The target is the NadR/Ttd14 AAA domain-containing protein from Bacteroidota, and the sequence used here may be a single domain of it. Its binding site is built mostly from helices and loops, and mixes hydrophobic patches with charged ones.

Target sequence: MKYQNENFYILTGGPGVGKTSVLNELEKSGYTVMPETARAIIKEQMATGGEALPWKSKEIYMQLMVEASAESYREAISKNSLLPVFFDRGILDAVCYARMVGLDLSNEIQEIAEHYQYNTKIFIFPPWQAIYETDEERKQDWKEAEATFEAMKKTYQDYGYEIIEVPKDTVEKRKEFIINRIKQNTSDED

The starting design is a 63-residue minibinder with three helices: SIIEALERYAERLYREGKSDREIEEILYDLVNQIFFFFDDEDDYKEKREIKRAIKEIVKELRR

In silico complex, binder last:
């Protein structure tokens, strides 16, 4: 199945970068926000003894994340919104995970990654070095956040998307940045 | 809980003969994978708390 929805916008990034706070403010402003699905999956798999967990099968875990992200995409279609729909991560976040842990994509997963298309502008939240202190744990956390950020950018770029880094700023200013870029995009189309 | 799952997995690695350092590195990587898609402030705080527990998890294998 092939989909192209230019009003579907991805917000992505590494851990601890304030993305969720911005998504919450977008939802309060009246936009549809599609939540990330990973926490519910992990909780369900642990409760049911399922195999879709990183310490059991990374491949089944990744496949379930792609499937859940595709279902979230289809759910957003069914809402039939004329306004921007914001996604807390997308299908390619699961592809990025697969790349970072050394998994191959099945033909089915590759088809989903190629044919479920979002708006070409991907909003990515860079890690803040100021959040990381000088102790050994925080230095390693920073290196991991930076590596994830770079891998996420490359994954989306490899699939033809344009990366837009969200400035390090207050939640309100980050929200305004995103909205202004979307208005600029739709004005160009008009 | 995630900690209980990590404890059980650490016990398996210990029985396989892995060193304390190897087990710590594997658990650290697993926490990163578990939280790969989670990035709100509460998730980041939980992730760090679990990472800090890794040394105690491994230490308890020796008791």

The binder's first two helices meet the target around W55. The loop after them reaches toward the target's Y97, R89 and K19, and the third helix faces an acidic stretch containing E137, D141 and E144. None of these binders was made or tested, so every structure and binding effect is a prediction. Each mutant is built on the best design so far and compared with it.

## Mutant 1: F36W and R48W

What happens when F36W in the binder's loop is paired with R48W in helix 3?

Result: Predicted binding is reduced. W36 still touches the target's C96, Y97, M100 and T148 and adds a hydrogen bond to the D93 backbone, but it loses M152. W48 lies against the target's E137 and D141 without arginine's salt bridges to them. Either substitution could be responsible, and neither is kept.

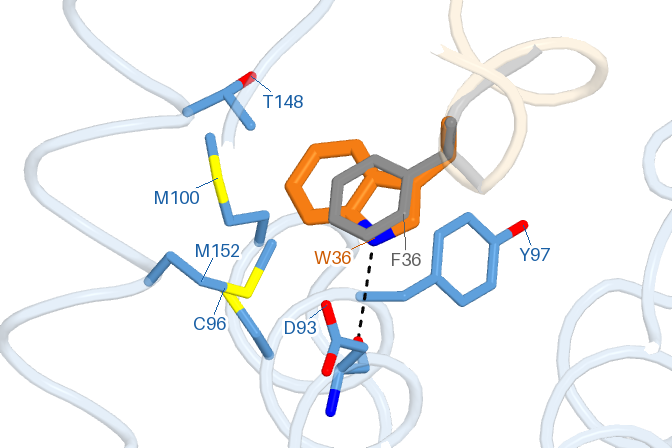
F36W among target residues C96, Y97, M100 and M152, with the old side chain in gray, the new one in orange and the target's residues in blue. Throughout, dashed lines are the polar contacts of just the one model drawn; some don't hold up in repeat predictions, and the text doesn't count them.

## Mutant 2: F36S

How does the loop respond to a small polar side chain, F36S?

Result: The substitution is predicted to be severely damaging. Phenylalanine sits in a largely hydrophobic pocket formed by the target's C96, Y97, M100, T148 and M152. The serine mutant cannot be placed reliably on the target, so its contacts are unknown, but serine is probably too small and polar to fill that pocket.

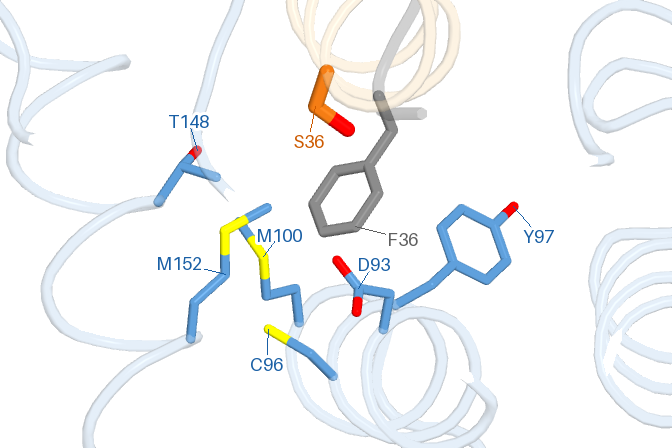
F36S with target residues C96, Y97, M100, T148 and M152.

## Mutant 3: A5Q

What does A5Q do in helix 1?

Result: Predicted binding is essentially unchanged. Alanine touches only the target's W55, while the longer glutamine also reaches M46 and forms a hydrogen bond to W55. The added contacts bring no clear benefit, and the starting design stays.

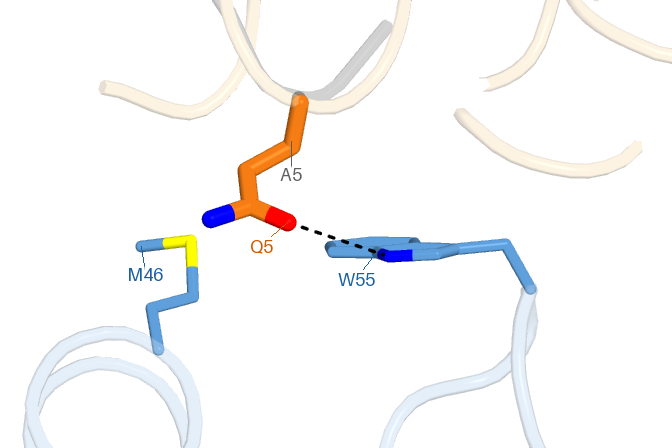
A5Q beside target residues M46 and W55.

## Mutant 4: Y44F

What follows when Y44F removes a hydroxyl group from helix 3?

Result: The change is predicted to be tolerated, though it is not adopted. The ring still rests on the target's P15 and Y132 and now touches I131, while the binder's R48 loses its salt bridge to target E137. The hydroxyl appears dispensable.

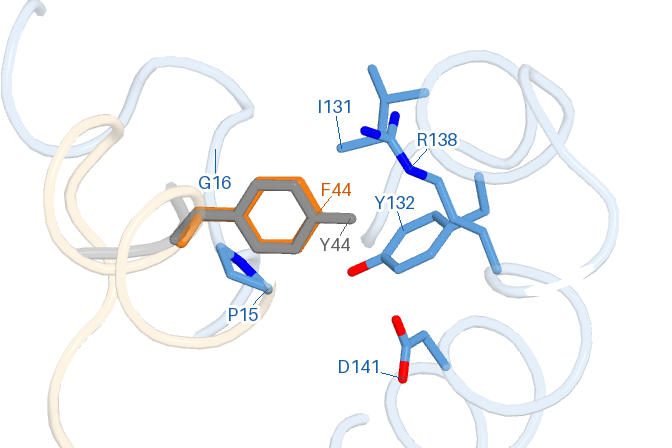
Y44F near target residues P15, I131 and Y132.

## Mutant 5: F36W

How does the loop substitution F36W fare alone?

Result: Predicted binding is reduced. Tryptophan touches the same target residues as phenylalanine, and the binder's Y28 loses contact with target Q140. The contacts offer little explanation, but together with F36S this suggests a pocket sized for phenylalanine, which serine underfills and tryptophan crowds.

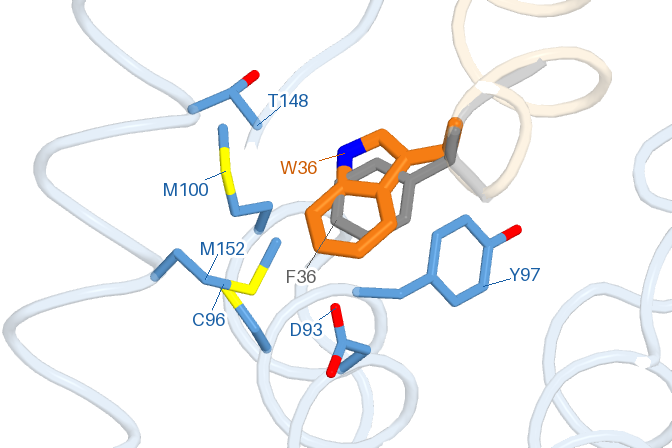
F36W with target residues D93, C96, Y97, M100, T148 and M152.

## Mutant 6: L30V

What is the effect of a shorter side chain in helix 2, L30V?

Result: Predicted binding stays about the same, so leucine remains. Leucine lies against the target's P54 and W55, whereas valine reaches only W55. Elsewhere, the binder's Y28 loses target Q140 and D141, while the binder's D39 gains target G14 and moves away from the like charge of D88. These shifts may offset one another.

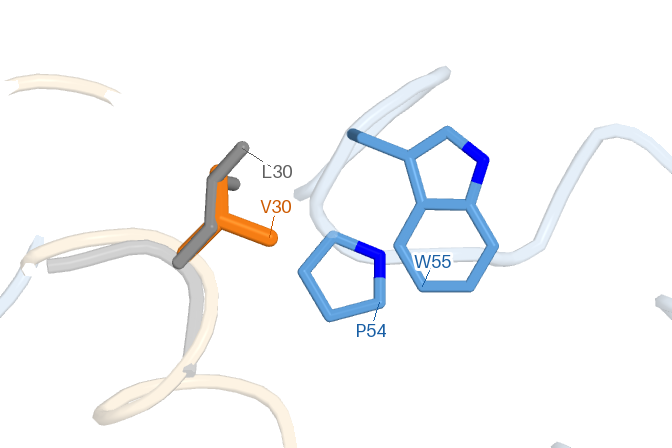
L30V beside target residues P54 and W55.

## Mutant 7: L30F

What about an aromatic ring at the same position, L30F?

Result: Predicted binding is sharply reduced. Like valine, phenylalanine keeps the target's W55 and loses P54, so that loss alone cannot explain the outcome. This time the binder's Y28 parts from target E144 as well as Q140 and D141, although binder D40 gains a hydrogen bond to target T20. The bulky ring may push helix 2 out of position.

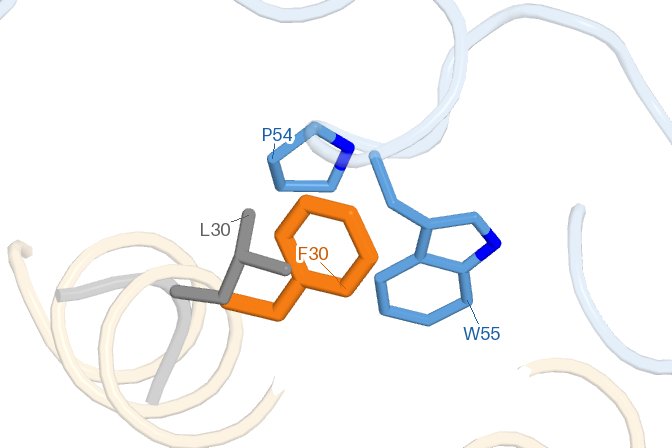
L30F beside target residues P54 and W55.

## Mutant 8: I34L

What happens when I34L moves a side-chain branch near the end of helix 2?

Result: Predicted binding is improved, and this becomes the best design so far. Leucine keeps isoleucine's contacts with the target's P54 and W55, reaches I42, and forms a hydrogen bond from its backbone to Y61. The binder's Y44 also gains a hydrogen bond to target D141. The two side chains are the same size, so the benefit probably comes from shape.

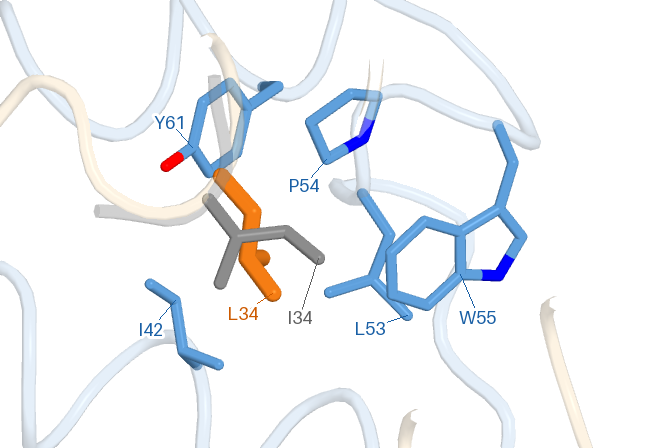
I34L among target residues I42, P54, W55 and Y61.

## Mutant 9: Y44Q

With L34 in place, what does Y44Q do in helix 3?

Result: Glutamine is predicted to be tolerated, but is not carried forward. It touches the target's P15, giving up tyrosine's contacts with Y132 and D141, and the binder's R48 loses target E137 and R138. With both phenylalanine and glutamine accepted, position 44 seems to have loose requirements.

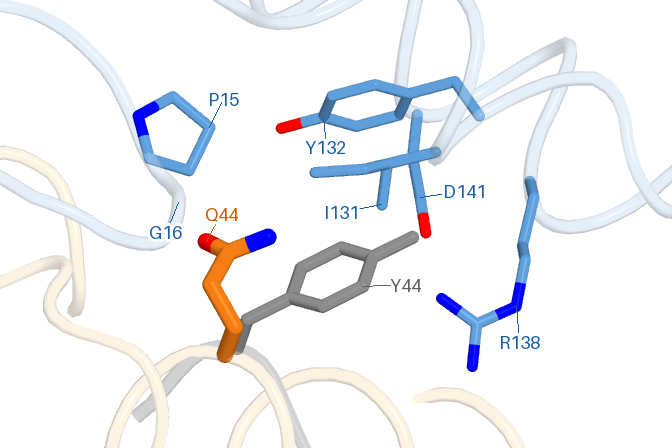
Y44Q near target residues P15, Y132 and D141.

## Mutant 10: Y9G and D39E

How does Y9G in helix 1 combine with D39E in the loop?

Result: The pair is predicted to be highly damaging. Glycine loses tyrosine's contact with the target's W55. Where D39 touched target P15, E39 forms a salt bridge to K19 and a backbone hydrogen bond to G16, close to the negative D88. The whole binder shifts, and its A5 also leaves target W55. Removing a large ring and putting flexible glycine in a helix is a plausible cause, though this mutant cannot separate the substitutions.

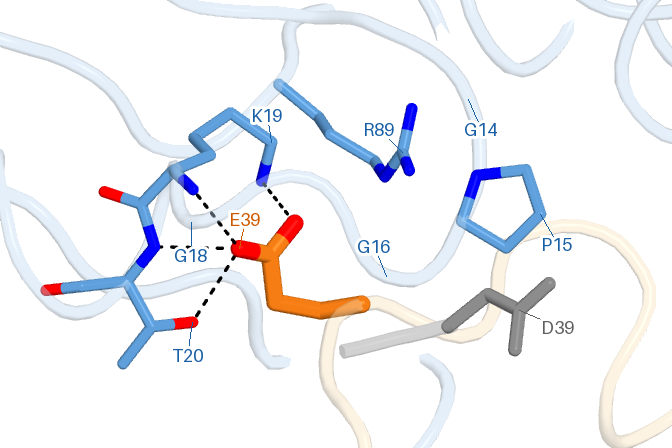
D39E near target residues P15, G16, K19 and R89.

## Mutant 11: I2V and D39S

What comes of I2V in helix 1 together with D39S in the loop?

Result: Predicted binding is effectively unchanged, and neither is kept. Both isoleucine and valine only graze the target's M46. Serine trades aspartate's contact with target P15 for hydrogen bonds to G16, K19 and R89, suggesting that a neutral polar group can serve beside these positive residues.

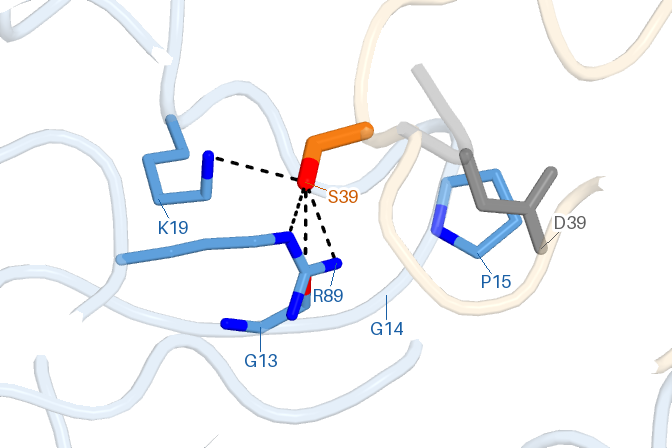
D39S near target residues P15, K19 and R89.

## Mutant 12: Q33E and D39E

What if Q33E in helix 2 accompanies D39E?

Result: This pair is predicted to be tolerated, and the best design so far stands. E33 keeps glutamine's contacts with the target's P54, K58, Y97 and V101, adding a salt bridge to K58 and a backbone hydrogen bond to Y61. E39 touches target P15, as aspartate did. Its acceptance here points toward Y9G as the problem in mutant 10, although Q33E could be masking a cost.

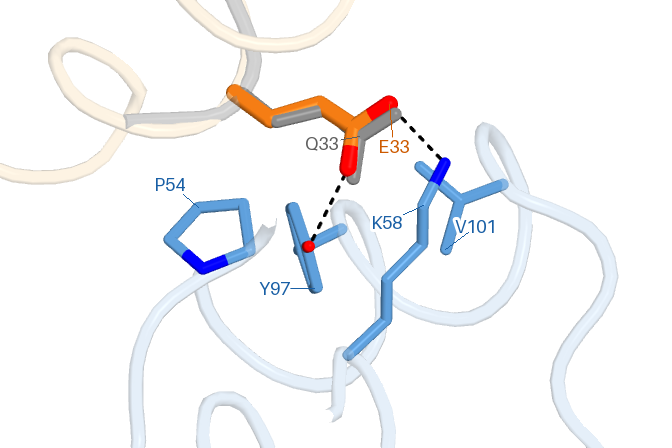
Q33E among target residues P54, K58, Y97 and V101.

## Mutant 13: A5E and Q33E

And what if Q33E is paired with A5E in helix 1?

Result: The combination is predicted to be advantageous, and both substitutions join I34L in the best design so far. E33 again pairs its negative charge with the target's K58 while keeping the hydrogen bond to Y97. E5 extends alanine's contact with target W55 by adding a hydrogen bond and reaching M46. Similar contacts brought no clear gain in mutants 3 and 12, so neither substitution can take the credit alone.

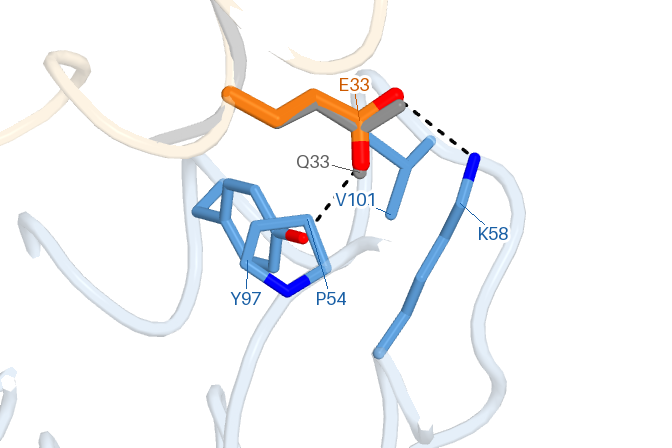
Q33E with target residues P54, K58, Y97 and V101.

## Mutant 14: F38L

How does the loop respond when F38L replaces a ring with a branched chain?

Result: Predicted binding is improved, and F38L is carried forward. Leucine touches the target's A38, R39 and I42 just as phenylalanine did, while the binder's R48 loses a salt bridge to target D135. These contacts do not explain the gain, though the smaller side chain may fit the surface more comfortably.

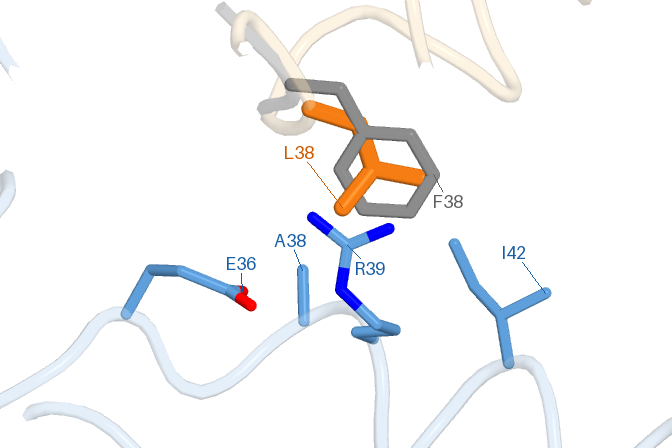
F38L beside target residues A38, R39 and I42.

## Mutant 15: L6I and L30E

What do L6I in helix 1 and L30E in helix 2 do together?

Result: They are predicted to be damaging. I6 touches the target's W55 as leucine did. E30 stays against target P54 and W55, adding a hydrogen bond to the W55 backbone and a salt bridge to K58, but the binder's E5 loses its hydrogen bond to W55. Partly burying a charge may cost more than the salt bridge repays, or isoleucine may fit less well.

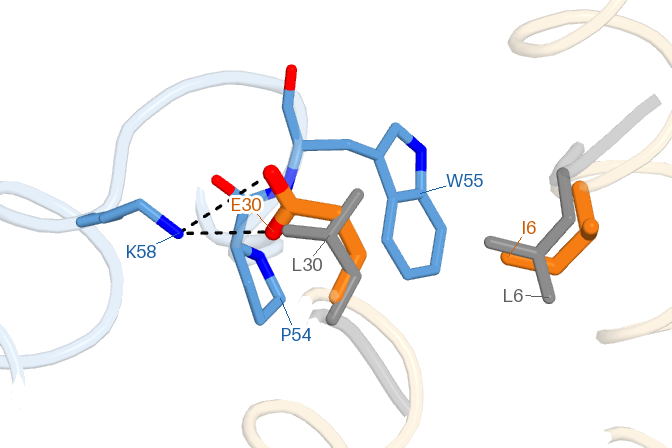
L30E and L6I near target residues P54, W55 and K58.

## Mutant 16: L30N

What does a neutral polar side chain, L30N, do in helix 2?

Result: Predicted binding is about unchanged, and leucine stays. Asparagine keeps the contacts with the target's P54 and W55 and adds a hydrogen bond to the W55 backbone. Position 30 therefore seems to accept polarity when the side chain is compact and uncharged.

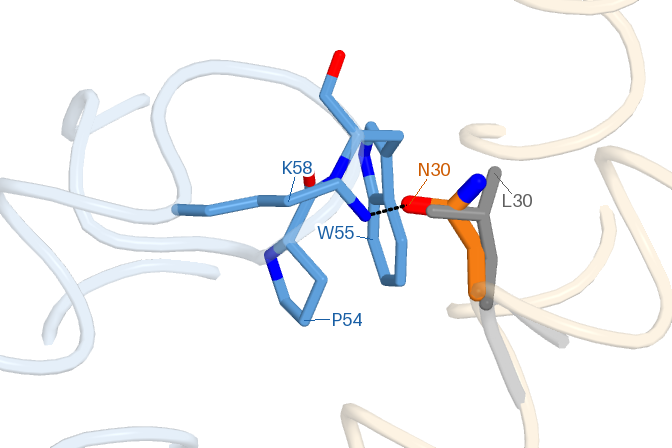
L30N near target residues P54, W55 and K58.

## What this target wants

The best design overall carries A5E, Q33E, I34L and F38L. Its predicted binding is greatly improved over the start, and its interface is modelled with confidence.

Final sequence: SIIEELERYAERLYREGKSDREIEEILYDLVNELFFFLDDEDDYKEKREIKRAIKEIVKELRR

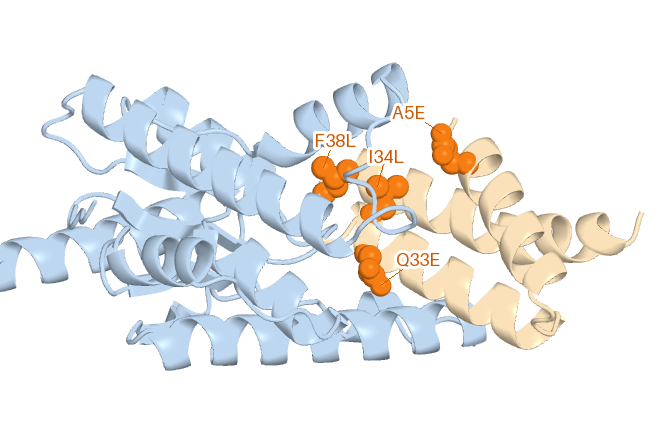
The final complex, with the target in pale blue, the binder in pale orange and the side chains that differ from the start as orange spheres.

The predictions favor a hydrophobic binder loop at the center of the interface. Phenylalanine suits position 36, in the pocket around the target's Y97 and M100, better than tryptophan or serine. The binder's F37, never varied, nestles among the target's Y61, M65, R89 and Y97, and leucine is preferred to phenylalanine at position 38.

The target's P54 and W55 form a second anchor. Here the predictions favor leucine at binder position 34 and a compact, uncharged residue at 30, and Y9 is probably worth keeping. Glutamates at 5 and 33 are favored as a pair, bonding to the target's W55 and K58 respectively.

Binder positions 39 and 44 appear more forgiving, while the binder's R48, K51 and R52 supply positive charges opposite the target's acidic stretch, though none was changed alone. The predictions argue most clearly against a much smaller or larger residue at 36 and a bulky ring at 30. Glycine at 9 and glutamate at 30 also look best avoided, although each was seen only alongside another substitution.